Antibody substitutions against a bacterial PadR family regulator

The target was a bacterial DNA-binding transcriptional regulator of the PadR family, or possibly one domain of it: MREFLRGAVRLHILHHAAEQEIHGAWMTEELARHGYAISPGTLYPTLHRLEAEGLLTSEQRTVDGRVRRVYRATEAGRAALAEDRRALAELARELLPDLD

The starting binder was an antibody Fv: VH: QVQLVQSGAEVKKPGASVKVSCKASGYTFTDYGINWMRQAPGQGLEWMGWIGTEYGLPKYADKFQGRVTFTLDTSISTAYMELSRLRSDDTAVYYCARHEHKSRSLDYWGQGTLVTVSS VL: DVVMTQSPLSLPVTLGQPASISCRSSQSVQDDDGINYLHWYLQKPGQSPQLLIYKASNRASGVPDRFSGSGSGTDFTLKISRVEAEDVGVYYCMQSFFDEPTFGQGTKLEIK

Here is the predicted structure of the unmutated complex.
Amino acid sequence: MREFLRGAVRLHILHHAAEQEIHGAWMTEELARHGYAISPGTLYPTLHRLEAEGLLTSEQRTVDGRVRRVYRATEAGRAALAEDRRALAELARELLPDLD
Amino acid sequence: QVQLVQSGAEVKKPGASVKVSCKASGYTFTDYGINWMRQAPGQGLEWMGWIGTEYGLPKYADKFQGRVTFTLDTSISTAYMELSRLRSDDTAVYYCARHEHKSRSLDYWGQGTLVTVSS
Amino acid sequence: DVVMTQSPLSLPVTLGQPASISCRSSQSVQDDDGINYLHWYLQKPGQSPQLLIYKASNRASGVPDRFSGSGSGTDFTLKISRVEAEDVGVYYCMQSFFDEPTFGQGTKLEIK
């Protein structure tokens, strides 16, 4: 179960980062709204890991006197998202056959 | 007005289970998670876990993993905590509290439910 | 687990005098954007806890301005500029930066 939830977090991060710039505080709020009990202490290392894998890029920006790190999906990140979506759909068809 | 109202006090024997309810009102139930804490007599606060109310996904503190279950009935804006295989050291006041997702603080608390486990 | 250490554990105060409570975490509870996930609660005698301060320094709704919070990273302070009788109770800090939130041991404030 914990490994599945990590996959769901990865998908949510890539999904939102492909649509817009995100920052860690915003992502923490968004995941909590969906009921994922992911902490900032776990989320920030996950963002750093996805960037190290080349799936995200980031830059620092000053907004209202605060430095914030914003993330965006790379082309590799978008490709990974598309692949993950296909894998999820295939798993759902196998495990939840009445979804159709 | 945000309000969390818990079920009444319970007396249980060792080995039994207890189920405490937490009924929410005054806000959109599925917009906020529910945390569970306990406080043994004369002791401090201890976090037991939480449940997200949109999908019903729980997270349990390691200490309680395997003994506690969180559930929801969203049709009546109610969260439940069930603790099994009770021991005398489970005697405590049990609290529910609303998870404020922007701050990750516990902004509203229930009145508490005393659970007494005696042999 | 992240250990939250409060001091003092017992705090007798004369009415009208200031009070200060320290909370120290065994690991930083500050995120990359400088947000501190450290909160303060007051449990008055016979009551459930109530939120006083969230994210280190923000007063919750309805909390008098004599309460203030400060600090960052691992060291945090709750101050009451002028203690009133209604301030009696046990004060807890809590971190919610990590996967398992943890509370300090509590500080019992009493009027001497």

Everything said here about structure and binding was computed, and none of it was measured. Numbering is sequential along each chain. Antibody residues are labelled heavy or light, and all others belong to the target.

The site was a run of helices and loops beside a strand. The heavy chain lay along the target from Glu29 to Pro40. Light CDR3 covered Ser39 to Thr42, while light CDR1 reached Pro40, Tyr44, His48 and the strand carrying Arg66, Arg68 and Arg69. Each step began from the best design so far, the parent.

The first step combined heavy H101F with light I35D. Heavy His101, in CDR3, rested against Ala32 and Arg33, and light Ile35, in CDR1, only grazed Ala25. Predicted affinity rose sharply, and both substitutions were carried forward. The phenylalanine kept the histidine's partners, while the aspartate formed salt bridges with Arg66 and Arg68. Charge complementarity is an attractive explanation, although this step did not separate the two changes.

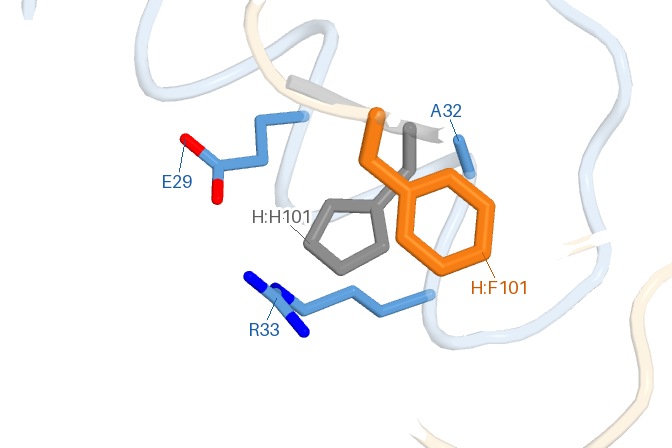
Heavy H101F beside target Glu29, Ala32 and Arg33, with the old side chain gray, the new one orange and the target residues blue. Throughout, dashed lines are the polar contacts of just the one model drawn; only those that persist from model to model count as bonds in the text.

Light D32L replaced a CDR1 aspartate that lay against Tyr44 and hydrogen-bonded to His48. The predicted loss was large, and the parent was retained. The variant could not be placed reliably on the target, so its contacts are unknown. A bulky hydrophobic group may fit this part of the loop poorly.

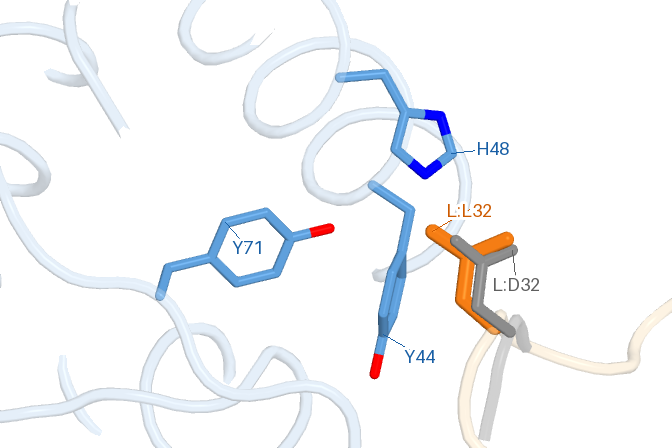
Light D32L laid onto the parent's pose, with target Tyr44, His48 and Tyr71.

Next came light D31R/Y37E, both in CDR1. Light Asp31 had packed against Tyr44 and hydrogen-bonded to it, and light Tyr37 had covered Pro40. The modelled interface deteriorated badly, and the pair was dropped. The antibody took a different pose, in which the arginine touched Tyr44 without a hydrogen bond and the glutamate bonded to His48. Either substitution could have unsettled the original arrangement.

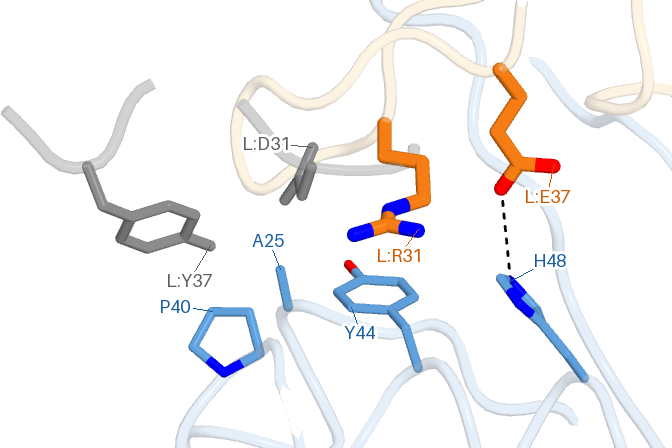
Light D31R/Y37E with target Ala25, Pro40, Tyr44 and His48.

Heavy K102R changed a CDR3 lysine that leaned on Glu29. Predicted affinity fell, so the lysine stayed. The arginine did make a salt bridge with Glu29, which would ordinarily look favorable, and the contacts do not explain the loss.

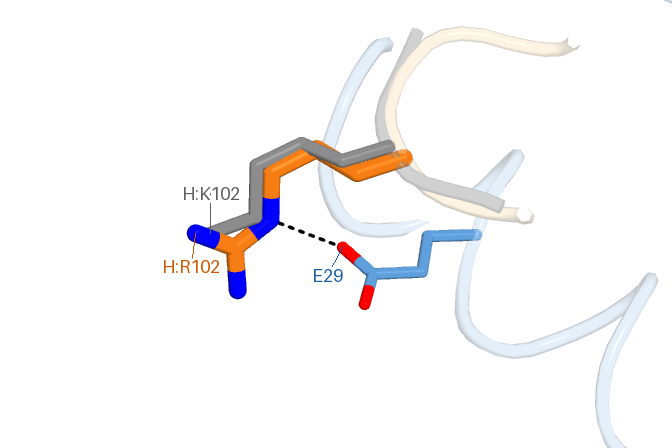
Heavy K102R beside target Glu29.

Heavy R104S was then paired with light Y37E. Heavy Arg104, in CDR3, had stretched across Ser39 and Pro40, and light Tyr37 had met the same proline. The combination was predicted to be damaging and was set aside. The serine made no lasting contact, while the glutamate still reached Pro40. Contacts gained elsewhere, including hydrogen bonds from heavy Glu54 to His34 and light Asp33 to Tyr44, did not compensate. Thinner packing around Pro40, from either change, is a plausible cause.

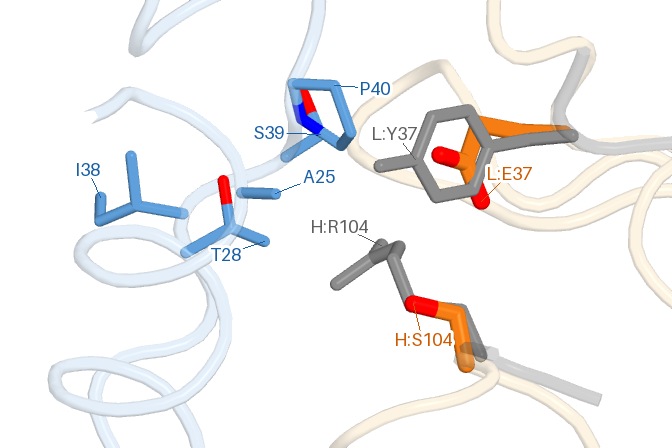
Heavy R104S and light Y37E with target Ala25, Thr28, Ile38, Ser39 and Pro40.

Another step joined heavy D31S to light D99R. Heavy Asp31, in CDR1, scarcely reached Arg33, whereas light Asp99, in CDR3, hydrogen-bonded to Ser39 and Thr42. The result was a predicted loss, and the parent stood. The serine gained a backbone hydrogen bond to Arg33, and light Phe98 met Gly41. The arginine kept a backbone bond to Ser39 but lost the side-chain bonds and sat near the target's Arg2. Those losses and the like-charge repulsion probably outweighed the gains, though neither substitution was tested alone.

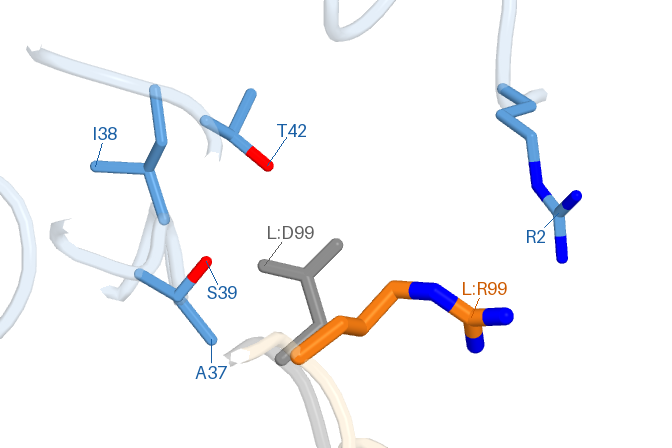
Light D99R with target Arg2, Ala37, Ile38, Ser39 and Thr42.

Light D99Y altered the same partner of Ser39 and Thr42 on its own. Predicted affinity fell, and the aspartate was kept. The pose shifted, leaving the tyrosine only brushing Glu51 and Arg69. A small carboxylate that accepts hydrogen bonds from neighboring hydroxyls seems hard to replace with a large side chain.

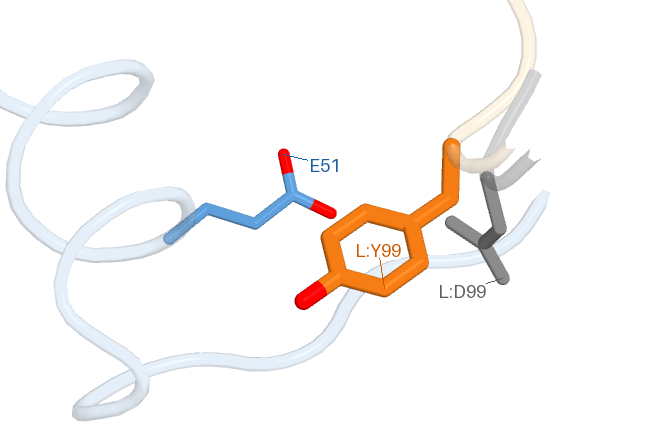
Light D99Y near target Glu51, with the parent laid onto the variant's pose.

Heavy K59R came together with light Y37F. Heavy Lys59, in CDR2, had touched Ala37, and light Tyr37 had lain on Pro40. The pair was predicted to be severely damaging and went no further. Both new residues kept those partners, and light Phe98 gained contact with Gly41. Nothing in the contacts accounts for so large an effect or shows which conservative change caused it.

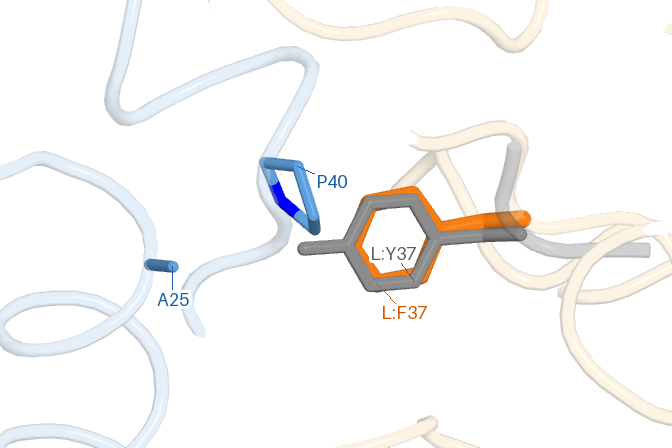
Light Y37F with target Ala25 and Pro40.

Light D32T returned to the aspartate that met Tyr44 and His48. The modelled interface deteriorated, leaving the parent in place. Threonine stayed against Tyr44 but gave up the hydrogen bond to His48, apparently with nothing to offset it.

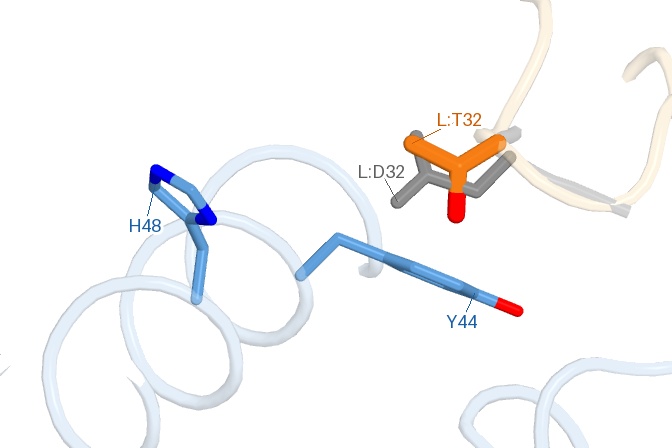
Light D32T beside target Tyr44 and His48.

Light D32F put an aromatic ring in place of that same aspartate beside Tyr44 and His48. Predicted affinity fell steeply, and the variant was discarded. As with leucine, no dependable pose emerged, which suggests that large hydrophobic side chains are unwelcome here.

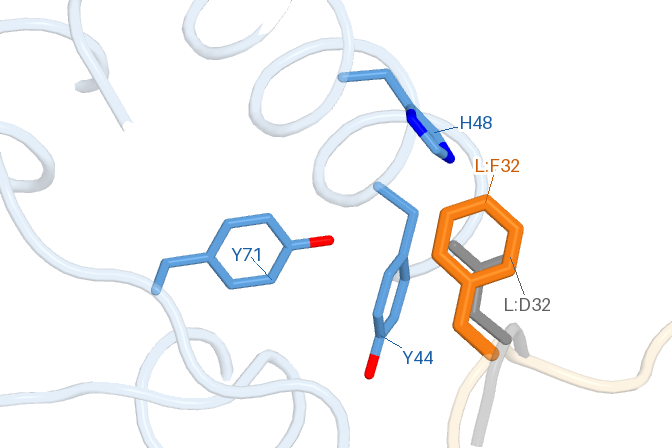
Light D32F with target Tyr44, His48 and Tyr71.

Light D32P exchanged the aspartate, with its Tyr44 packing and His48 hydrogen bond, for proline. This was predicted to be advantageous, and the variant became the parent. Proline lay against Tyr44 without the hydrogen bond, so that bond was dispensable. Its compact ring restricts the backbone and may hold the loop in a suitable shape, which threonine would do less well, although the contacts alone cannot show this.

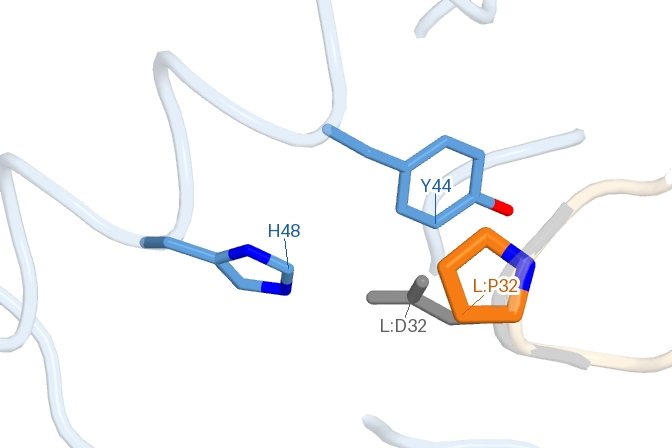
Light D32P beside target Tyr44 and His48.

Light Y37W enlarged the aromatic residue resting on Pro40. It brought a predicted gain and was carried forward. Tryptophan spanned both Ala25 and Pro40, and its broader ring probably covered this nonpolar patch more fully. Nearby adjustments may also have helped: heavy Arg104 hydrogen-bonded to the Ile38 backbone, light Asp33 bonded to Tyr44, and light Lys55 no longer sat close to the like-charged Arg66.

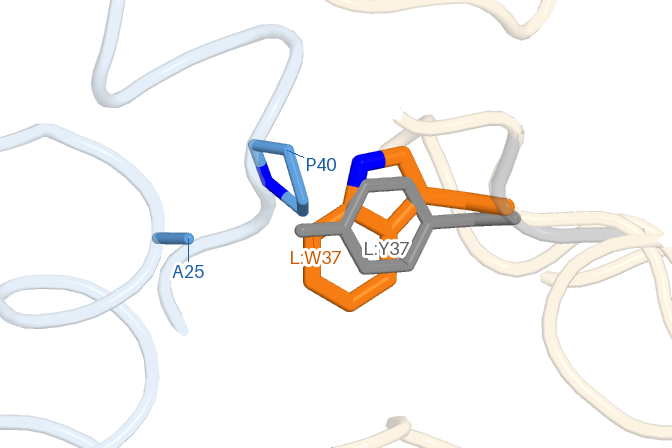
Light Y37W with target Ala25 and Pro40.

Light D33A trimmed a CDR1 aspartate that lay against Arg68, hydrogen-bonded to Tyr44 and the Arg69 backbone, and used its own backbone to bond to Arg66. A large predicted loss followed, so the aspartate remained. Of those contacts, alanine preserved only the bond to Arg66, and new ones from heavy Trp50 to Gly35 and light Asp99 to the Ser39 backbone did not make up the difference. The carboxylate appears to anchor the loop between the target's helix and strand.

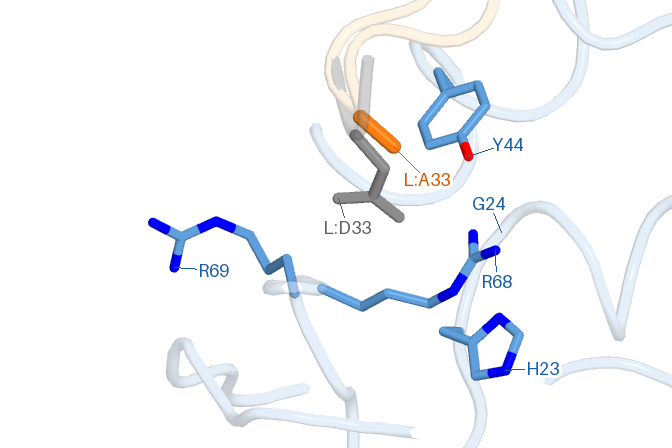
Light D33A with target His23, Gly24, Tyr44, Arg68 and Arg69.

Light F98H/P101L changed two CDR3 residues, the first just skimming Ser39 and the second making no persistent target contact. The pair was predicted to be tolerated, with no real change, and the parent was kept. Histidine likewise skimmed Ser39 and leucine found no steady partner, consistent with both side chains being peripheral.

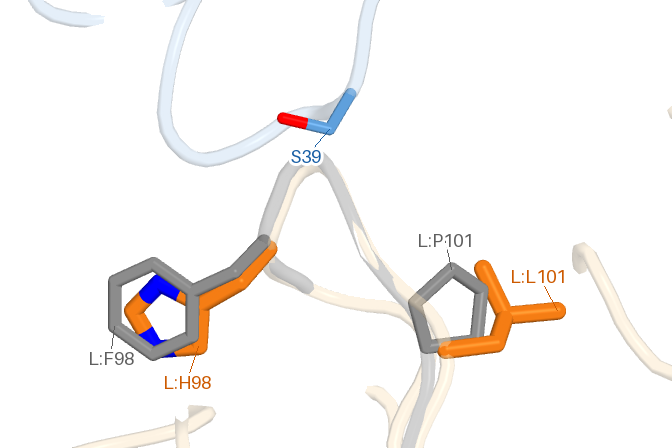
Light F98H/P101L with target Ser39.

Heavy F101P replaced the phenylalanine lying on Ala32 and Arg33. Predicted affinity was about the same, and the phenylalanine stayed. Proline met the same residues, heavy Trp50 took over from heavy Leu57 at Gly35, and heavy Arg104 reached Thr28. This helical surface seems not to require an aromatic partner.

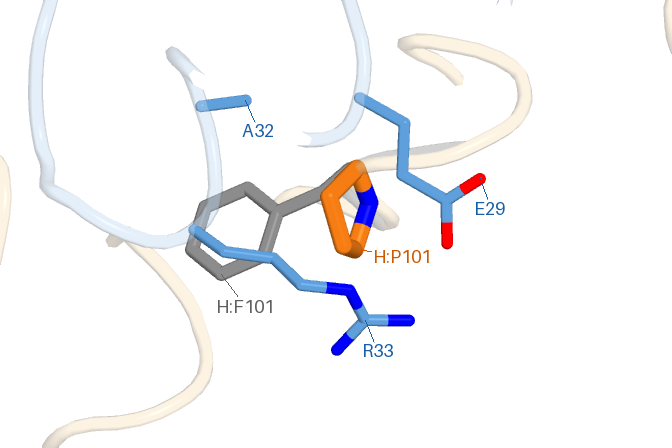
Heavy F101P beside target Glu29, Ala32 and Arg33.

The best design overall carried heavy H101F and light D32P/I35D/Y37W, with a confidently modelled interface and a large predicted gain over the start: VH: QVQLVQSGAEVKKPGASVKVSCKASGYTFTDYGINWMRQAPGQGLEWMGWIGTEYGLPKYADKFQGRVTFTLDTSISTAYMELSRLRSDDTAVYYCARHEFKSRSLDYWGQGTLVTVSS VL: DVVMTQSPLSLPVTLGQPASISCRSSQSVQDPDGDNWLHWYLQKPGQSPQLLIYKASNRASGVPDRFSGSGSGTDFTLKISRVEAEDVGVYYCMQSFFDEPTFGQGTKLEIK

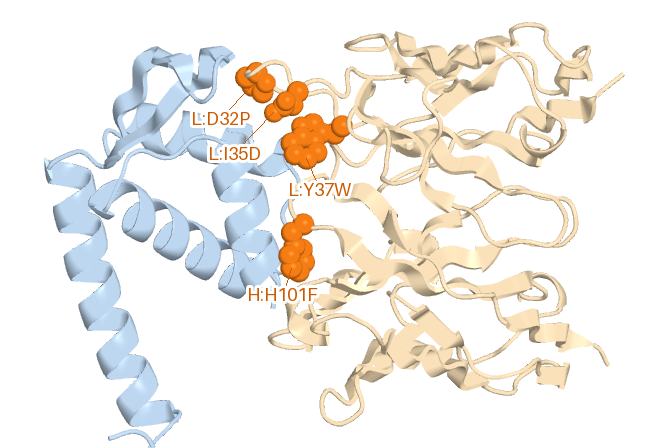
The whole final complex, with the target pale blue, the antibody pale orange and the side chains that differ from the start as orange spheres.

Taken together, the predictions favor an acidic light CDR1 facing Tyr44 and the arginine-rich strand. Light Asp33 has the clearest support, while light Asp31 and the salt-bridging light Asp35 were assessed only in paired substitutions. The same loop does best with proline at light 32 and tryptophan at light 37, over Ala25 and Pro40. In light CDR3, aspartate is preferred at light 99 for Ser39 and Thr42, alongside light Phe97, which held Ser39 to Gly41 and was never varied. Heavy 101 accepts phenylalanine or proline, heavy 102 prefers lysine to arginine, and heavy Arg104 seems worth keeping across Ile38 to Pro40.

The predictions argue against leucine, phenylalanine or threonine at light 32, removing the carboxylate at light 33, and large side chains at light 99. Glutamate or phenylalanine at light 37 and arginine at heavy 59 also deserve caution, though each appeared only in combination. Neither a conservative substitution nor a new salt bridge was enough to ensure a predicted gain against this target.